The target was a DUF1993 domain-containing protein from Pseudomonadota.

Target sequence: MSLSMHSISIPVFTRQLNNLSTILGIAAANAETRKIEQGVFLNARLAPDMFPLSRQVQIACDTAKSGAALLAGVEAPSHADDETSIAELQARIAKVLEFVGSISAAQLDGSEDRTVTLKRRDKETHFQGQAFLLDHVLPNFYFHLTTTYAILRHNGVDIGKRDFLGTR

Starting nanobody binder, numbered sequentially along the chain: QLQLVESGGGLVQPGGSLRLSCEASGFTFSDDNMYWYRQAPGKQRELVAFIYNRGSTYYADSVKGRFTISRDNAKNTVYLQMNSLRPEDTAIYYCAKVATTPYYGGFYWGKGTPVTVSS

Predicted complex (target, then binder):
């Protein structure tokens, strides 16, 4: 078995997004048991200038979705940033899982050497595909996953590294 | 060998009810999150409902209040109770779980069970 752009991206996004969805389920159960309105969790943040839980999840999802789409040269579906419940965030995860799962190894073959253009506001940034995945997509993805974990753990949700890694 | 086998689909009149079942094998069912999707002719597949291993649930707006997802871990089965069915609910309904192997991404899908709602 050899490494490919597919093998180091799509299964990674899939596994980690599934772990995130499970962690969010634990958070929802925690809120219900403690009689905490979910909006309190959704708006929780580690610092006043950091994004709240809902945005951390949205950005993690968007990072995997857009990263996969740009590497494969396909258009990503649009997802509105309007979730008001943990279950709705989990529904976003499910939509991204379906999308990234639709991308074949053939669509990613050769992307390591392909120029990928990221447009944000009035700036374009150009990457080689391997550097895009390894230096931008994956670090950003893990940043927001870990921040999501940290917000929930800080608020007393009973999760640990096993939940983050998905190991049992 | 992982398998998801849907059943319970059929032809039903508007306002009727159906109960879909998905029997799972080849993985630890009680640890997994389970999903129902549907695909109408000529349309993209869409999320209908999901239930997590600890029992929390989600429903798409189009089915909320009419559909109920549940699971029986002793029988390795997830259910979708569909009430007050409408012609717009006509689709092939798929049971799904997230792929967890290092070689596969996205969902592992069942073969689907067709549901037709027409007068």

All structures and binding changes reported here were computational predictions, not observations.

The first design combined Y35M, T57S, G105H and G106L. In the starting binder, the initial baseline, Y35 rested on target A94, T57 and G105 made slight contact, and the G106 backbone hydrogen-bonded to target T14. Predicted binding deteriorated sharply. No reliable pose emerged; larger side chains may not have fitted where the two CDR3 glycines approached the target.

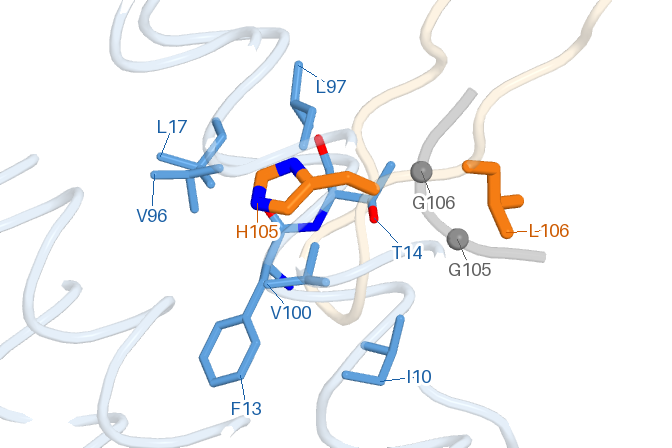
G105H and G106L overlaid on the baseline pose near target I10, T14 and L97, with old side chains gray, new ones orange and target residues blue. The close-ups each come from a single predicted structure, whose polar contacts are dashed; only those that persist from model to model count as bonds in the text.

The next design carried F50M, A99S, P102L and G106D. F50 had packed against target Q90 and A91, A99 and P102 had made light contact, and G106 had bonded to target T14. The prediction was a large regression from the baseline. The binder could not be placed confidently, perhaps because it lost the aromatic ring or the compact glycine.

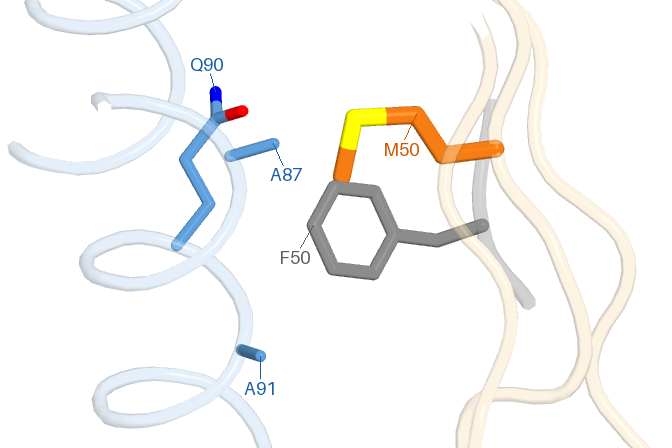
F50M beside target A87, Q90 and A91.

F50L, Y52F, V98L and Y103L followed. Besides F50, these replaced Y52, hydrogen-bonded to target S21; V98, against target N18 and L97; and Y103, against target M1. Modelled binding was far worse than the baseline. Phenylalanine lacks tyrosine's hydrogen-bonding hydroxyl, but without a dependable pose the cause remained open.

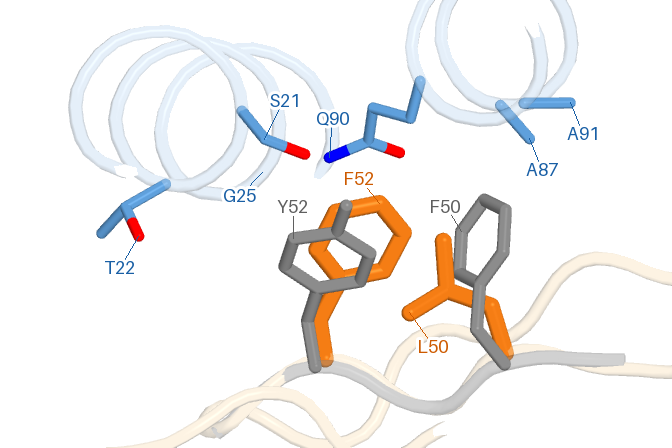
Y52F and F50L overlaid on the baseline pose near target S21, T22, Q90 and A91.

R54V, P102I, Y103F and F107L altered residues that had met target I26, P11/R15, M1 and A94/L97/E98, respectively. The model estimated that binding was essentially unchanged, and the baseline stayed. F103 still met target M1, V54 made only glancing contacts, and L107 packed against target E98 alone, suggesting that some packing at these positions was dispensable.

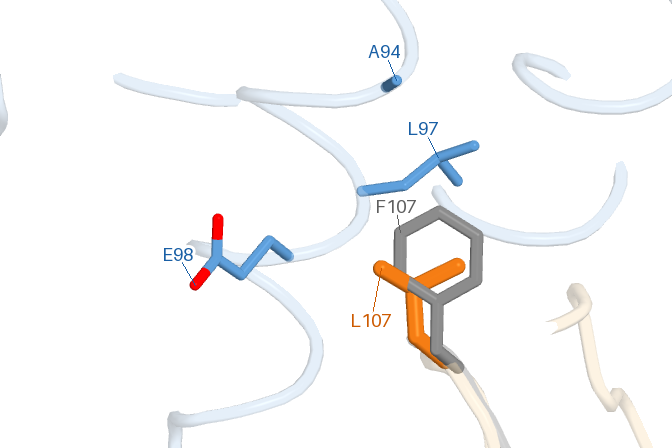
F107L beside target A94, L97 and E98.

Another design combined N33V, F50S, Y52L and S56Y. N33 and Y52 had hydrogen-bonded to target T22 and S21, respectively, F50 had covered target Q90 and A91, and S56 had grazed target G25 and Q90. The binding prediction was a large loss. The pose shifted, and although Y56 reached target I26 and A29, both hydrogen bonds disappeared and S50 made no steady contact. Removing two CDR2 rings may have unseated the binder.

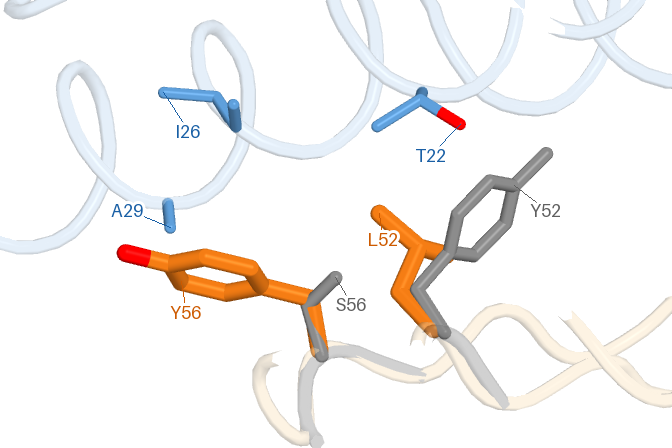
Y52L and S56Y near target T22, I26 and A29, with the baseline binder overlaid on the new pose.

D31R, N33H, R54Y and Y104I came next. D31 had lacked a steady contact, N33 had bonded to target T22, R54 had rested on target I26, and Y104 had brushed target P11. Predicted binding improved, and this design became the baseline. R31 hydrogen-bonded to the backbone of target R168, while H33 kept the bond to target T22 and also packed against it. Since Y54 and I104 made only light contact, the CDR1 pair was the likelier source of the gain, though neither substitution was tested alone.

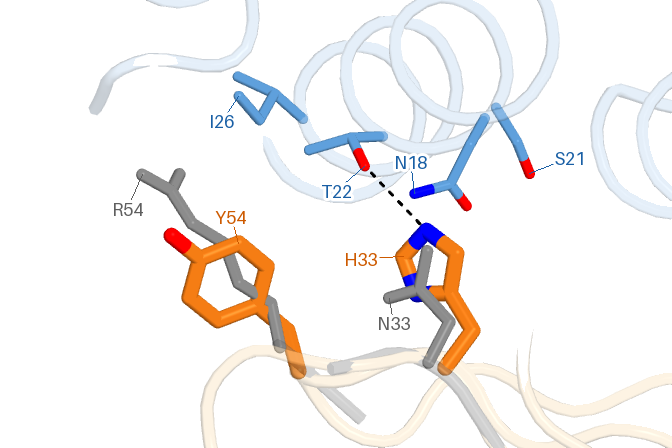
N33H and R54Y beside target N18, S21, T22 and I26.

Y52W, Y58I, P102L and G105S were made on this baseline. Here Y52 lay against target S21, T22 and G25 and bonded to the T22 backbone, Y58 covered target A87, E88 and A91, and P102 and G105 skimmed target P11. The computed result was a severe regression. No credible pose was found; crowding by tryptophan or serine was one possible cause.

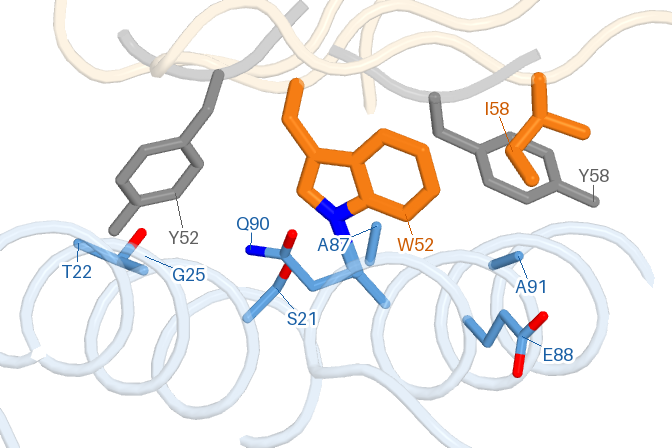
Y52W and Y58I beside target S21, T22, A87 and A91.

R31W, F50L, Y52S and F107K replaced the arginine bonded to target R168 and three rings that had packed around target A91, T22 and L97, respectively. Against the baseline, expected binding was much worse. The pose was uncertain, plausibly because so much aromatic surface was removed at once.

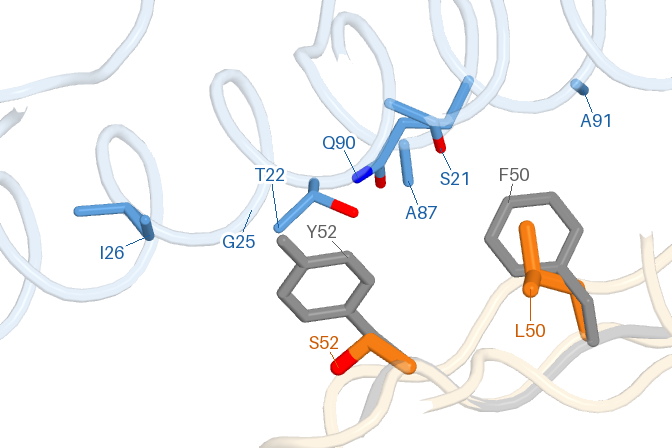
Y52S and F50L overlaid on the baseline pose near target S21, T22, Q90 and A91.

The following design carried F50L, A99M, P102V and Y103V. F50 had rested on target Q90 and A91, and Y103 on target M1, while A99 and P102 had grazed target T14 and P11. The model estimated that these substitutions greatly diminished binding. All four new residues made only faint contact, and binder F107 lost its packing on target A94. The smaller replacements for the two rings probably left the interface looser.

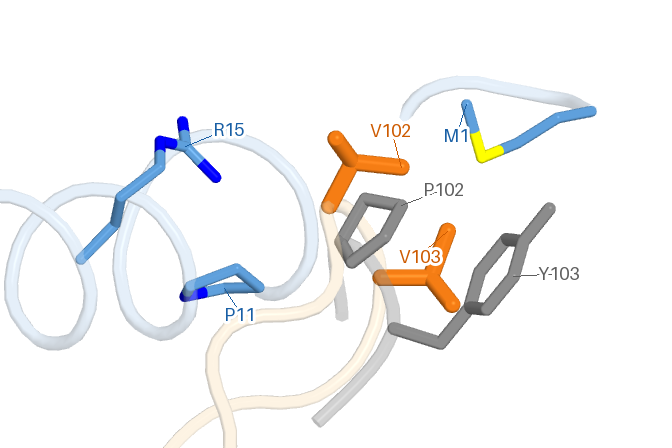
Y103V and P102V beside target M1, P11 and R15.

R31G, Y52R, T100I and Y103L were then combined. R31 and Y52 had bonded to the target backbone at R168 and T22, T100 had brushed target R15 and N18, and Y103 had met target M1. The prediction was a heavy loss of binding. With no trustworthy pose, disruption of those hydrogen bonds was only a possible explanation.

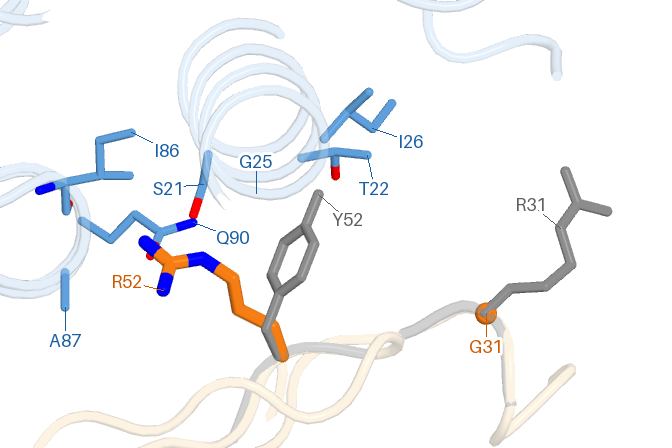
Y52R and R31G overlaid on the baseline pose, with target S21, T22, I26 and Q90.

H33Q, F50Y, P102Y and Y103V changed residues that had contacted target T22, Q90/A91, P11 and M1, respectively. Modelled binding fell far below the baseline. Yet Q33 hydrogen-bonded to target N18 and S21, Y50 added a bond to the backbone of target A87, and Y102 and V103 packed against target R15 and M1. Apart from the lost hold on target T22, the contacts did not explain the decline.

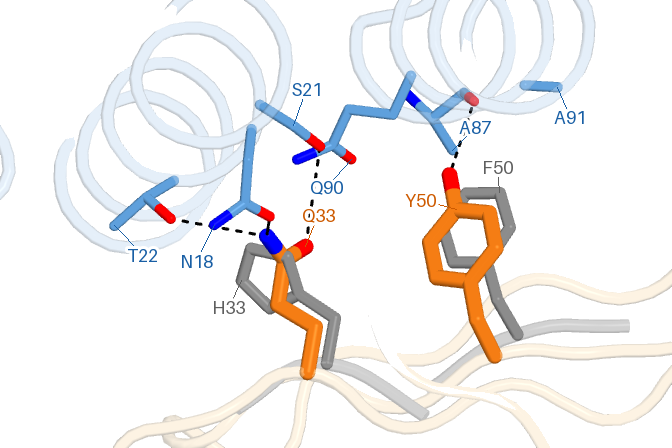
F50Y and H33Q beside target N18, S21, T22, A87 and Q90.

The next substitutions were Y52E, S56T, T100V and I104Y. Y52 had lain along target S21, T22 and G25, S56 had lacked a steady partner, and T100 and I104 had made marginal contact. The design was a predicted improvement and became the baseline. E52 hydrogen-bonded to target S21 and packed against Q90, T56 met target A87, and binder V100 settled against target P11, T14 and R15; the restored Y104 stayed peripheral. A carboxylate is a good partner for a serine hydroxyl, and the added methyl groups at 56 and 100 likely aided packing, but their contributions were not separated.

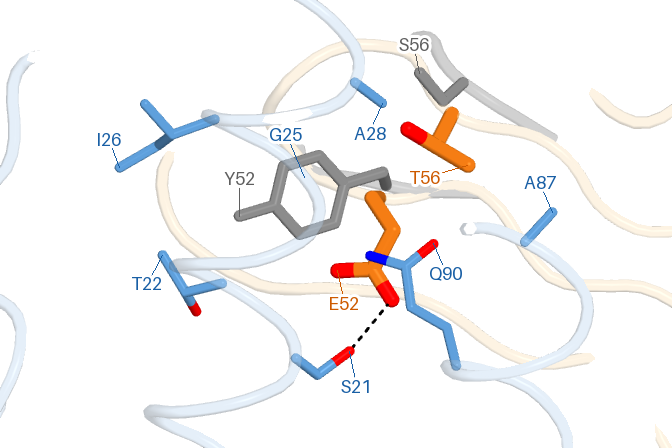
Y52E and S56T beside target S21, T22, A87 and Q90.

N53V, T57I, A99L and Y103D followed. The first three positions had only brushed target T22, A87 and T14, respectively, whereas Y103 had packed against target M1. Computed binding was better than the baseline, and all four were carried forward. V53 made no steady contact and the other three touched lightly, although binder T56 gained packing on target Q90. These contacts explained little, so the benefit may have come indirectly from loop conformation.

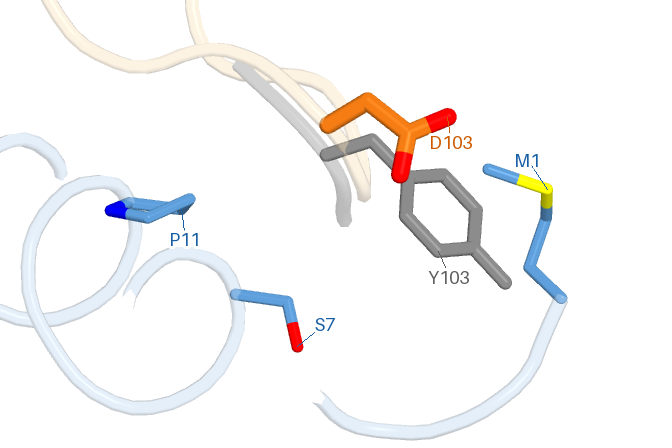
Y103D beside target M1, S7 and P11.

V100L, T101L, Y104Q and G105V all lay in CDR3. Binder V100 had packed against target P11, T14 and R15, and the other three had skimmed the surface around target P11. The model estimated that binding was diminished. L100 retained only target R15, and L101 and Q104 had no steady contacts. V105 pressed on target P11 and T14, but the G106 backbone bond to T14 disappeared, suggesting that the new side chain displaced the loop.

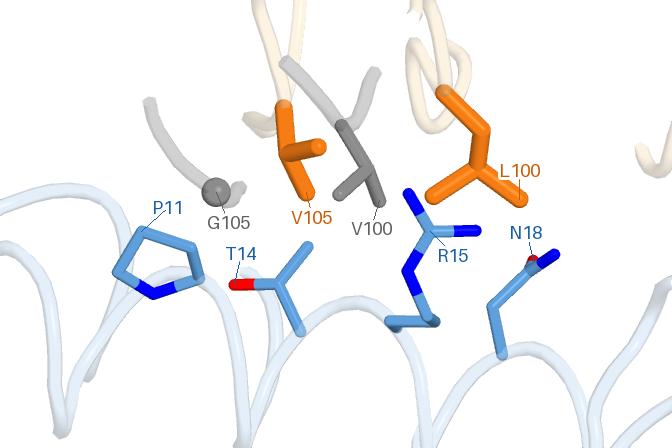
G105V and V100L near target P11, T14 and R15, with the baseline binder overlaid on the new pose.

A further design carried F50L, E52S, V98H and G105N. F50 had covered target Q90 and A91, E52 had bonded to target S21, V98 had met target N18, and G105 had grazed target I10, P11 and T14. The binding prediction was a large loss. L50 kept its packing, H98 added contacts, and N105 hydrogen-bonded to target T14 and the I10 backbone. These gains apparently could not offset losing the bonds from E52 and G106 and part of binder V100's packing.

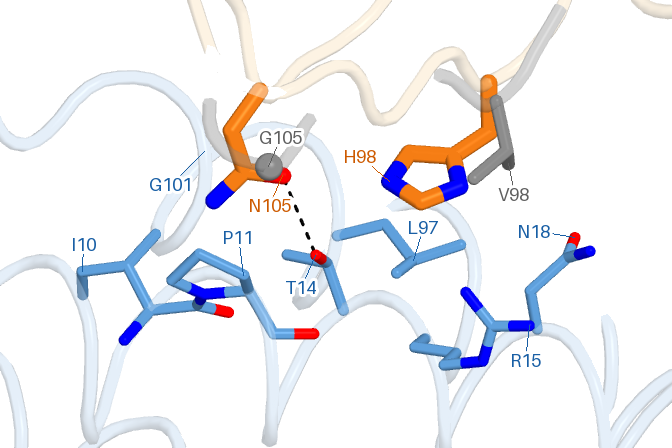
G105N and V98H beside target I10, T14, N18 and L97.

Y58M, T101R, D103A and G105A were also tested. Y58 had rested on target A87 and A91, T101 and G105 had brushed target P11, and D103 had grazed target M1 and H6. Predicted binding deteriorated markedly from the baseline. M58 kept both contacts, R101 and A103 made little or none, and A105 packed against target I10, P11 and T14. However, binder G106 and Y37 lost their hydrogen bonds and W109 left target E98, so even a methyl group at 105 may have disturbed the fit.

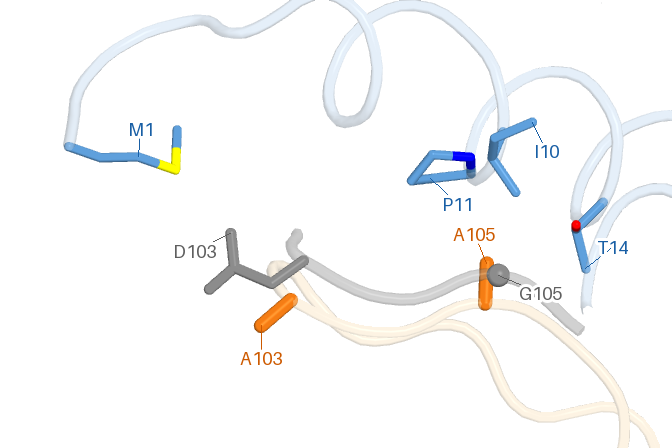
G105A and D103A beside target M1, I10, P11 and T14.

The best design carried D31R, N33H, Y52E, N53V, R54Y, S56T, T57I, A99L, T100V and Y103D. It was predicted to bind far better than the starting nanobody, with a confidently modelled interface.

Final sequence: QLQLVESGGGLVQPGGSLRLSCEASGFTFSRDHMYWYRQAPGKQRELVAFIEVYGTIYYADSVKGRFTISRDNAKNTVYLQMNSLRPEDTAIYYCAKVLVTPDYGGFYWGKGTPVTVSS

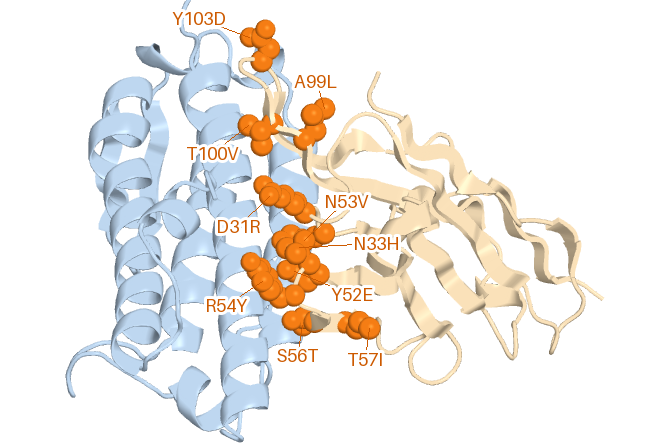
The final complex, with the target pale blue, the binder pale orange and side chains that differ from the start as orange spheres.

Overall, the predictions favored aromatic and aliphatic packing along the target's helical A87–E98 stretch, supplied by binder Y35, F50, T56, Y58 and F107 and framework Y37, L47 and W109, with Y37 also bonding to the target A94 backbone. Around target S21 and T22 they favored hydrogen-bonding side chains, E52 and H33, with Y54 packed nearby, while the long R31 reached the backbone of target R168. In CDR3 they favored compact valines at 98 and 100 against target N18 and P11/T14/R15, and glycines at 105 and 106, which likely let the backbone bond to target T14. Every design that replaced F50, G105 or G106 was predicted to bind worse, although always alongside other substitutions. The predictions therefore argued against changing those residues, and especially against gaining side-chain contacts at 105 at the cost of the neighboring backbone hydrogen bond.